The target is a DUF3572 domain-containing protein from Hyphomicrobiales.

Target sequence: MKDITRPTSRTAGATKSTPDAETLAVSALSFIASDPVLMPRFLAMSGIEASDIRRAAAEPGFLAGVLNFLLAHEPSLMAFCEATGSDPAQVGRAAQMLPGGDGSFDRST

Starting nanobody, numbered sequentially along the chain: DVQLQESGGGLVQAGGSLRLSCAASGSTDDIFLRGWWRQAPGKEREFVARIRFDGSAGLADSVKGRFTISIDSAENTLALQMNRLKPEDTAVYYCFAIGFGFYWGQGTQVTVSS

A model of the two together, with the target as the first chain:
Amino acid sequence: MKDITRPTSRTAGATKSTPDAETLAVSALSFIASDPVLMPRFLAMSGIEASDIRRAAAEPGFLAGVLNFLLAHEPSLMAFCEATGSDPAQVGRAAQMLPGGDGSFDRST
Amino acid sequence: DVQLQESGGGLVQAGGSLRLSCAASGSTDDIFLRGWWRQAPGKEREFVARIRFDGSAGLADSVKGRFTISIDSAENTLALQMNRLKPEDTAVYYCFAIGFGFYWGQGTQVTVSS
Repeated sequence: MKDITRPTSRTAGATKSTPDAETLAVSALSFIASDPVLMPRFLAMSGIEASDIRRAAAEPGFLAGVLNFLLAHEPSLMAFCEATGSDPAQVGRAAQMLPGGDGSFDRST
Repeated sequence: DVQLQESGGGLVQAGGSLRLSCAASGSTDDIFLRGWWRQAPGKEREFVARIRFDGSAGLADSVKGRFTISIDSAENTLALQMNRLKPEDTAVYYCFAIGFGFYWGQGTQVTVSS
């Protein structure tokens, strides 16, 4: 199967403003879900059982948790940033801007 | 495997409306988030909207107030209602779904003429 999960940002920054935090979080989630190692690791590190993913994904802090997962694991963060043309500071700011961005993934789930 | 098929694209005048649909088939039990990306010629792919399993929606700032994302009760069809369309909305629109894997369709062309 070809990797068709990469939302491309090849022309990122040419004439456009900074991507919003939700855009970056969905990109990160797509990146994680495209990788058969990262997706199980994300669930394990987040304390999410596979049978509970739909409920967990509905929580307000879920997208911030996706970004915080990358921020906590530098090799994955750097791979994501390379693939999308993002930088780690941008990821960190996006995580802070999203609901639950203070690391409160465990507050509501 | 999940297969996604977009429909409803076409040519429309600025100020007009279009409704895109995305039919999902295959094993969708693990899908927890669905949405739309778009890509204009010579530009990077841009997030448009996503909807969570419980119906909670999020939209990119560039389309807030003009676009609405929804899922019917069977969760087999995702919709994007696009109102007050502008020439800058011209793009190929891709439906996507996320579960334990990432899935996306072939895209449907939307062209907005001035």

All structures and binding effects described here were computed rather than measured.

In the first trial, with F53H/F102A applied, predicted binding was enhanced. In the binder's CDR2, His53 still lay against target Arg54 and added a hydrogen bond that phenylalanine could not make. In CDR3, Ala102 kept contact with target Ser30 and Ala33 but lost Ser34. The binder's Asp61 also moved away from target Asp20, possibly easing repulsion. Both changes were carried forward.

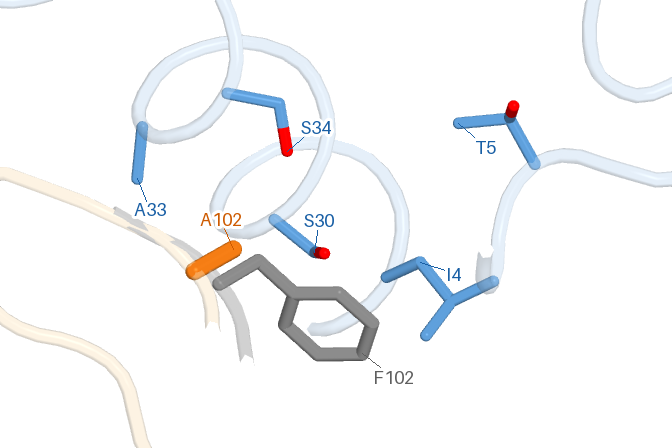
F102A near target Ser30, Ala33 and Ser34, with the old side chain gray, the new one orange and target residues blue. These views use one predicted model apiece and draw its polar contacts as dashes; the description keeps to bonds found in a majority of the models.

For the D30Y/F32Y/F100Y variant, the modelled interface bound far worse, with no reliable pose. The binder's Asp30 had been marginal, but Phe32 in CDR1 had nestled among target Leu29, Met39, Ile53, Arg54, Ala57 and Phe62, and Phe100 against Met39, Leu43, Ala50 and Ile53. These largely nonpolar surfaces may have accommodated hydroxyls poorly.

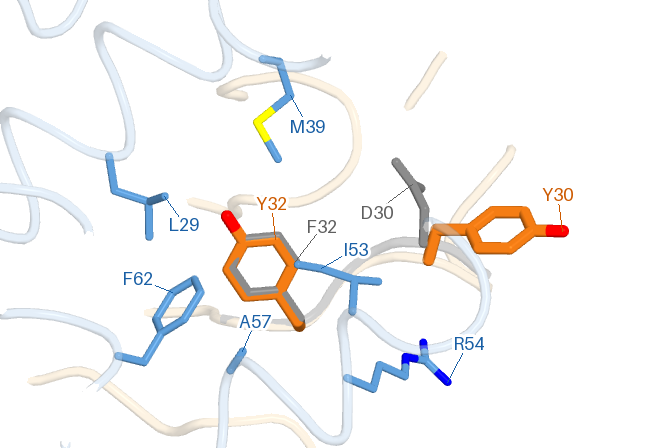
F32Y and D30Y, overlaid on the earlier pose, near target Leu29, Ile53, Arg54 and Phe62.

With F32I/R52Y installed, the nanobody was predicted to be an inferior binder. The smaller Ile32 no longer reached target Leu29 or Met39. In CDR2, Arg52 had hydrogen-bonded to the backbone of target Ala57 and Ala58, whereas Tyr52 only grazed Ala57, Phe62 and Leu63. Either loss could have mattered.

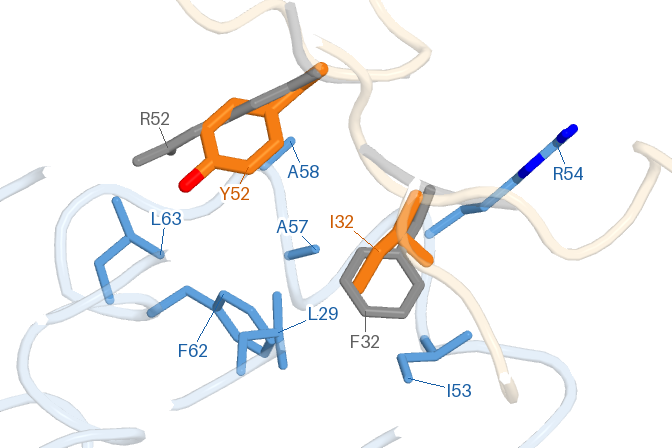
F32I and R52Y near target Leu29, Ile53, Ala57, Ala58 and Phe62.

The T28I/L33I variant, set against the running best, was a far weaker binder in the prediction and could not be placed confidently. In CDR1, Thr28 had bonded to target Arg54 through its backbone, and Leu33 had only brushed target Leu29. Isoleucine could in principle preserve both, so the contacts did not explain the result.

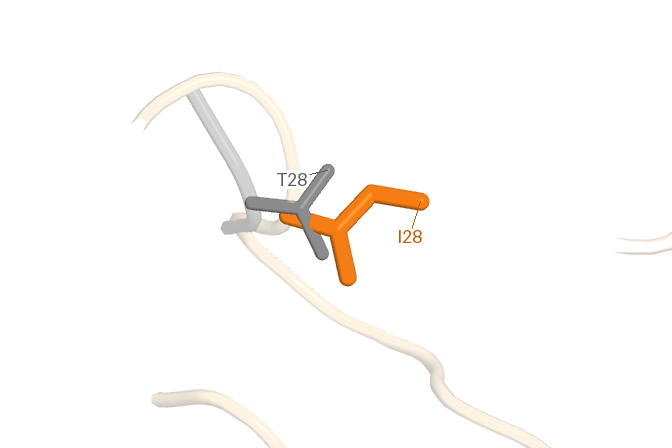
T28I, with no target residue close enough to be drawn.

Computed binding by the D30R/D54S/F96I/F100Y variant trailed that of the running best by a wide margin, and its pose was uncertain. The binder's Asp54 had rested on target Ala58, and Phe96 on Val26. Arg30 would have brought positive charge near target Arg54, and Tyr100 a hydroxyl to a hydrophobic patch, but no single cause could be isolated.

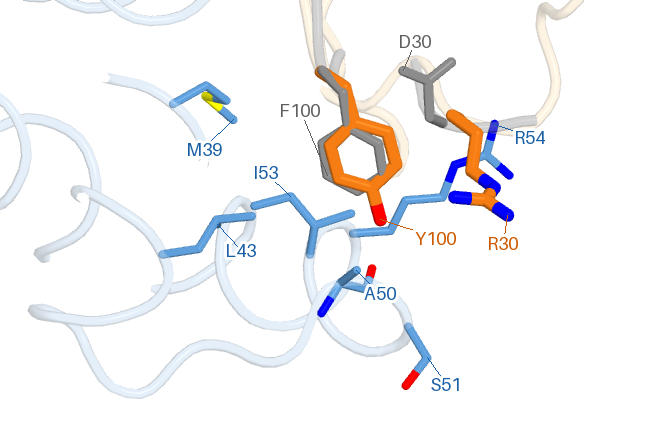
F100Y and D30R, overlaid on the earlier pose, near target Met39, Leu43, Ile53 and Arg54.

With R52L/G58R applied, binding was predicted to improve. Leu52 traded the arginine's hydrogen bonds for packing on target Ala58. The binder's Gly58 had scarcely reached target Glu22, whereas Arg58 lay along it and formed a salt bridge, although binder Arg50 lost its own packing there. The added charge pair plausibly drove the gain, and this variant became the running best.

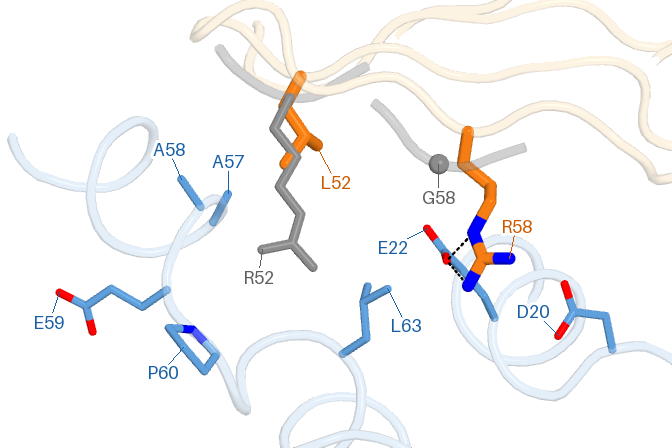
R52L and G58R near target Asp20, Glu22, Ala57 and Ala58.

For the F32D/R50I variant, predicted binding was far worse, and no dependable pose emerged. Asp32 replaced the binder's most widely packed ring with a small charged group, costly to bury, while Ile50 in CDR2 could not retain the salt bridge to target Glu22.

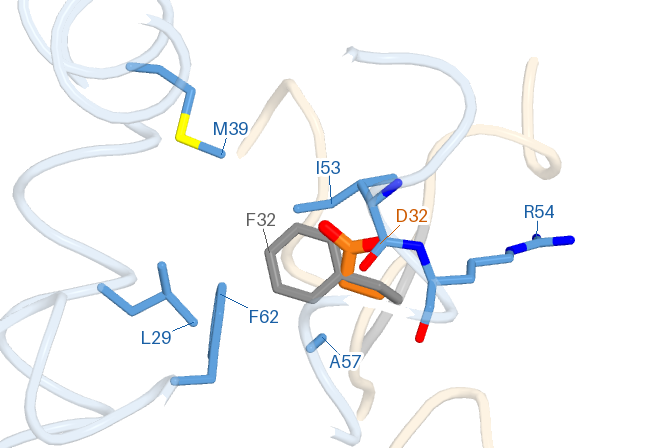
F32D, overlaid on the earlier pose, among target Leu29, Met39, Ile53 and Phe62.

With F32Y/I98Y installed, the model indicated a much inferior binder. Tyr32 kept all the phenylalanine's neighbors, and Tyr98 in CDR3 added target Val26 to the isoleucine's Leu29 and Ser30. Binder Phe47 gained target Val26, while Phe100 lost Met39. The contacts hardly accounted for so large a drop, though buried hydroxyls or crowding might have.

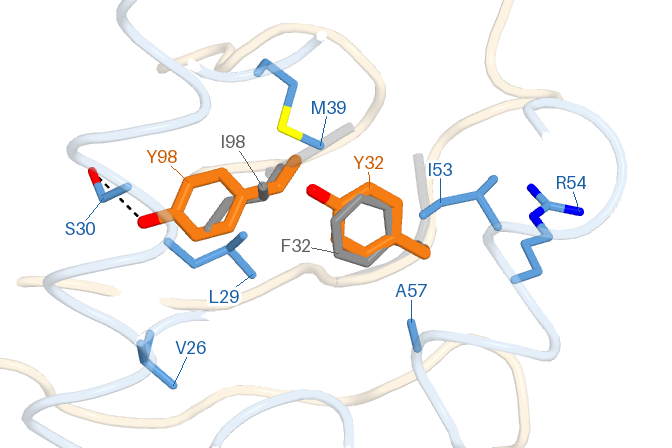
F32Y and I98Y near target Val26, Leu29, Ser30 and Met39.

The D30Y/F32I/G99L variant, set against the running best, was computed to bind far more weakly and had no trustworthy pose. The binder's Asp30 had been peripheral, but Ile32 again removed the central ring. Gly99 had sat just within reach of target Ala33 and Met39, where leucine may have been too bulky.

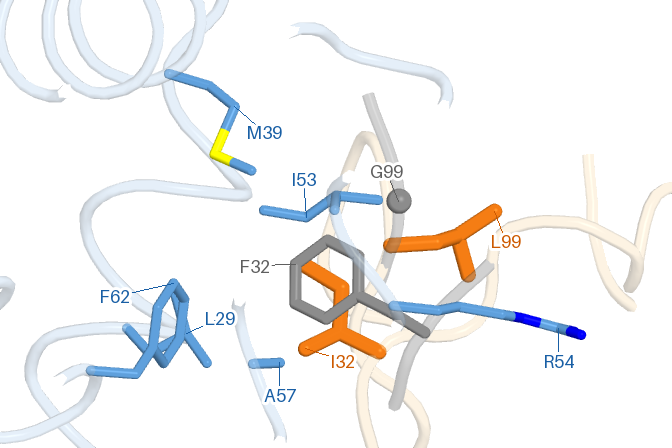
F32I and G99L near target Leu29, Met39, Ile53 and Phe62.

Predicted binding by the I31W/D54G/I98V/G99N variant fell far behind that of the running best, with its placement unresolved. The binder's Ile31 had bonded to target Arg54 through its backbone, and Asp54 had contributed little. Val98 shortened a side chain resting on target Leu29 and Ser30, and losing Gly99 may have strained CDR3.

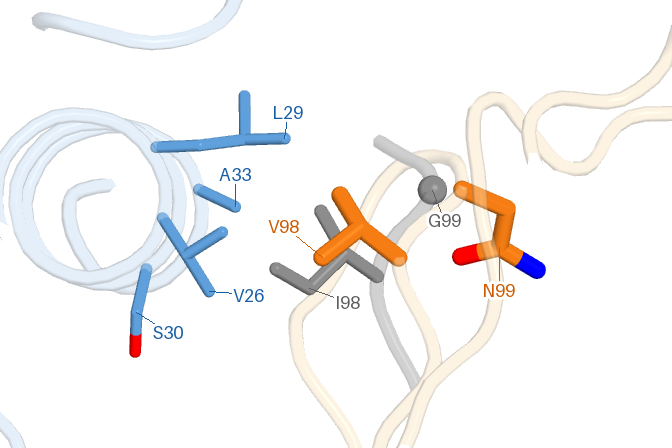
I98V and G99N near target Val26, Leu29, Ser30 and Ala33.

With I98L/F100I applied, modelled binding was sharply reduced, and the pose became unreliable. Both CDR3 positions stayed hydrophobic, so their fit against target Leu29 and Ser30, and against the patch around Leu43, may have depended on shape as well.

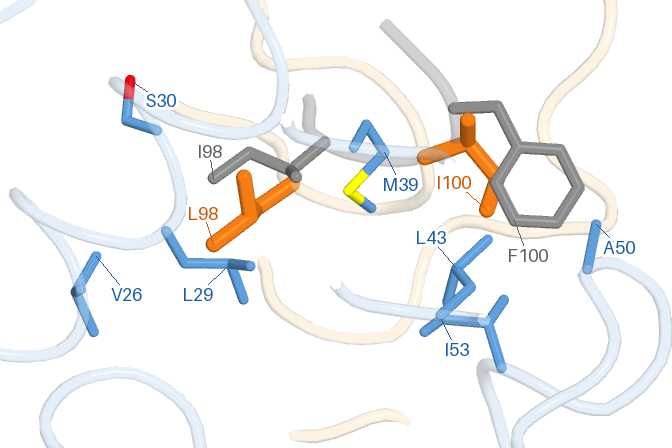
F100I and I98L near target Leu29, Ser30, Met39 and Leu43.

For the L33G/R50Q/L52M variant, the computed interface bound far worse. The binder shifted, Gly33 lost the leucine's light contacts, and Met52 left target Ala58 to skim Leu29. Gln50 touched target Val26 and hydrogen-bonded to Ser30, but gave up the Glu22 salt bridge, which may have helped hold the original orientation.

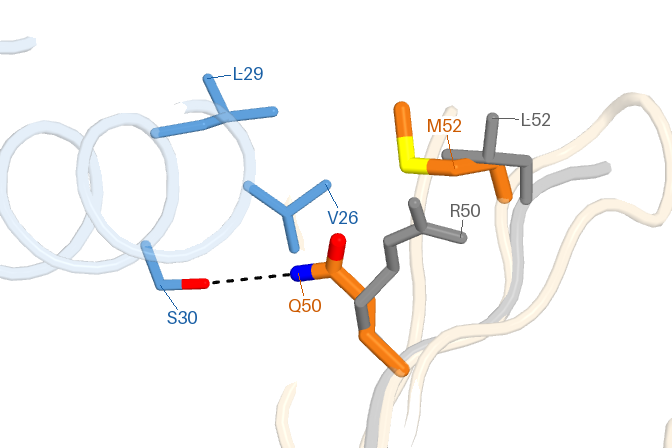
R50Q and L52M near target Val26, Leu29 and Ser30, with the old binder overlaid on the new pose.

With L52M/A102K installed, the prediction was for a far poorer binder. The pose moved, and Met52 lost target Ala58. Lys102 only grazed target Ser27 and Ser30, where alanine had rested on Ala33 and Ser34, a patch with no charge to pair with lysine. Binder Arg50 gained a salt bridge to target Asp20, but Thr28 and Ile31 lost their backbone bonds to target Arg54.

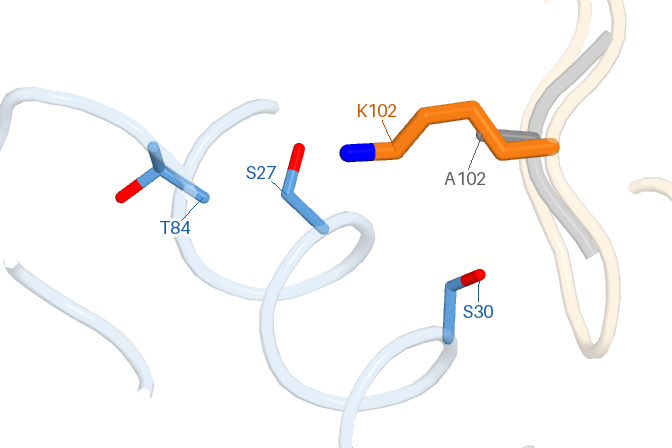
A102K near target Ser27, Ser30 and Thr84, with the old binder overlaid on the new pose.

The F32Y/I98R variant, set against the running best, was a much weaker predicted binder, without a credible pose. Tyr32 again added a hydroxyl to the hydrophobic cluster, and Arg98 would have placed a charge against target Leu29, probably at a steep cost in desolvation.

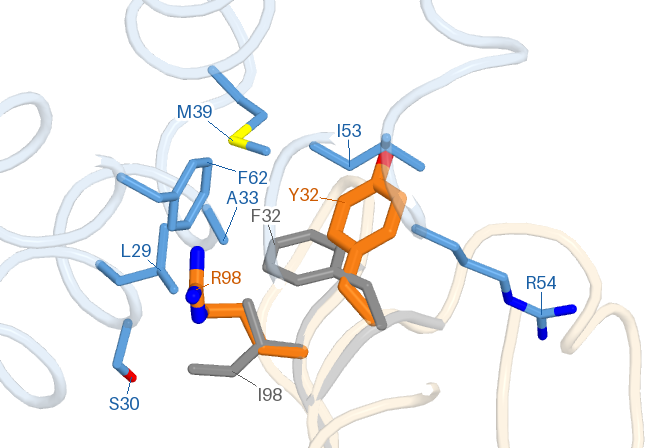
F32Y and I98R, overlaid on the earlier pose, near target Leu29, Ser30, Met39 and Phe62.

Modelled binding by the L33M/H53W/D54S/F100L variant surpassed that of the running best. The flexible Met33 settled onto target Val26 and Leu29, which leucine had only brushed. Trp53 lay against target Arg54 without the histidine's hydrogen bond, and Ser54 remained peripheral. Leu100 kept only target Ala50 of its four partners, while binder Ala102 gained a backbone hydrogen bond with target Ala33. Closer seating of these loops may have outweighed the losses, and all four changes were kept.

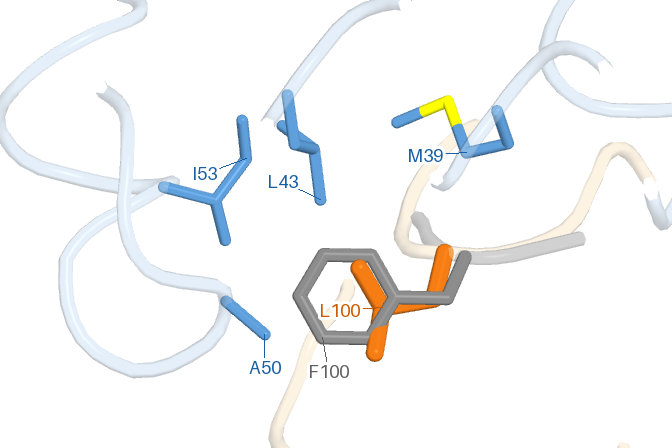
F100L near target Met39, Leu43, Ala50 and Ile53.

With R50T/G101W applied, predicted binding dropped steeply. The binder's Arg50 had only lightly touched target Glu22 and Val26 in the preceding model, and Thr50 packed on Val26. Trp101 reached target Ser34, Asp35 and Pro36, where glycine had merely skirted Ala33, but binder Phe96 lost Val26 and Ala102 lost Ser34. The bulky ring may have unseated CDR3, or the arginine's charge may still have mattered.

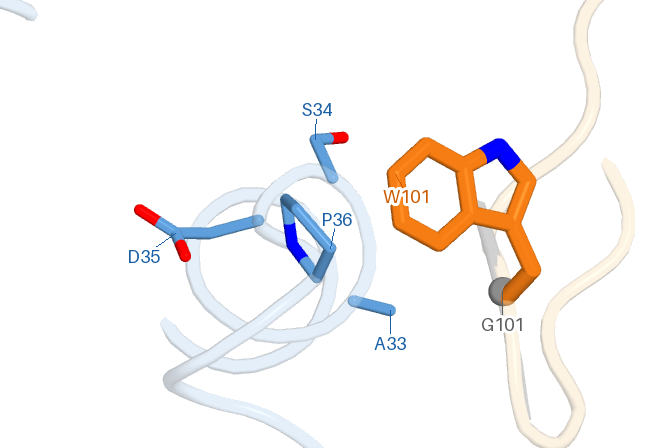
G101W near target Ala33, Ser34, Asp35 and Pro36.

For the I31L/L52F/A102L variant, the interface was predicted to bind better. Leu31 preserved the backbone bond to target Arg54. Phe52 packed against target Ala57, Phe62 and Leu63, whereas leucine had by then made only glancing contact. Leu102 added target Ser30 to the alanine's contacts and kept the backbone bond with Ala33. Fuller nonpolar packing probably helped, and the three changes were carried forward.

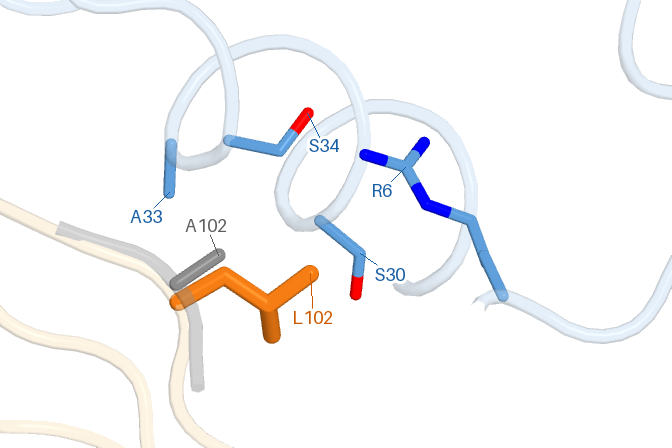
A102L near target Arg6, Ser30, Ala33 and Ser34.

With R50F/R58Q installed, the nanobody was computed to be a far inferior binder. Arg50 had formed a salt bridge with target Glu22, and Arg58 with both Asp20 and Glu22. Phe50 packed on Glu22 and Val26, and Gln58 scarcely reached Glu22, leaving these acidic residues without their charged partners, the likely reason for the decline.

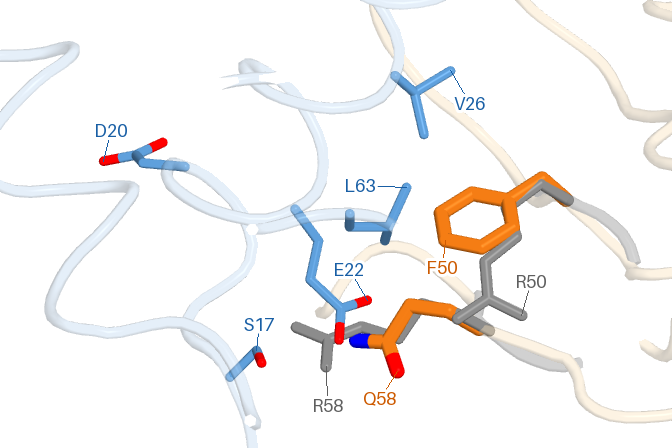
R50F and R58Q near target Asp20, Glu22 and Val26.

The best design overall came from the I31L/L52F/A102L trial. It had a confidently modelled interface and was predicted to bind far better than the start, from which it differed by I31L/L33M/R52F/F53W/D54S/G58R/F100L/F102L.

Final sequence: DVQLQESGGGLVQAGGSLRLSCAASGSTDDLFMRGWWRQAPGKEREFVARIFWSGSARLADSVKGRFTISIDSAENTLALQMNRLKPEDTAVYYCFAIGLGLYWGQGTQVTVSS

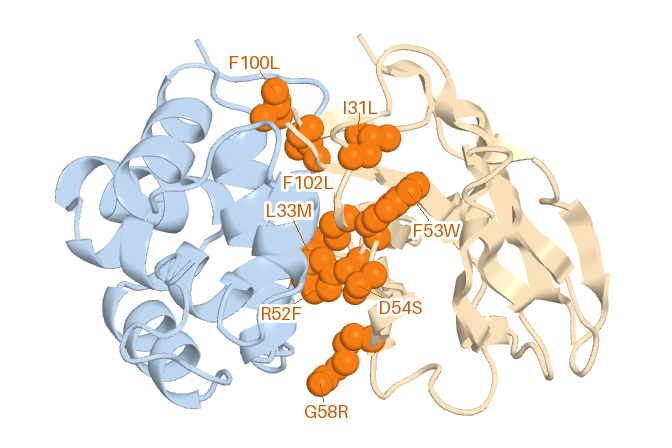
The final complex, with the target pale blue, the binder pale orange and side chains that differ from the start as orange spheres.

The predictions favored a hydrophobic interface flanked by polar anchors, although changes always came in groups, so individual preferences remain inferences. At its center, binder Phe32 filled the site around target Leu29, Met39, Ile53 and Phe62, and every variant replacing it fared worse. Binder Met33, Phe47, Phe96 and Ile98 covered the target helix from Thr23 to Ser30, Phe52 reached Phe62 and Leu63, and leucines at binder positions 100 and 102 met target Ala50 and Ala33.

On one flank, binder arginines at 50 and 58 suited target Asp20 and Glu22. On the other, target Arg54 was held by the backbone of binder residues 28, 29 and 31 and by an aromatic ring at 53. The predictions argued against neutralizing those arginines, putting hydroxyls or charges at binder positions 32, 98 and 100, placing lysine at 102, or enlarging the glycines at 99 and 101.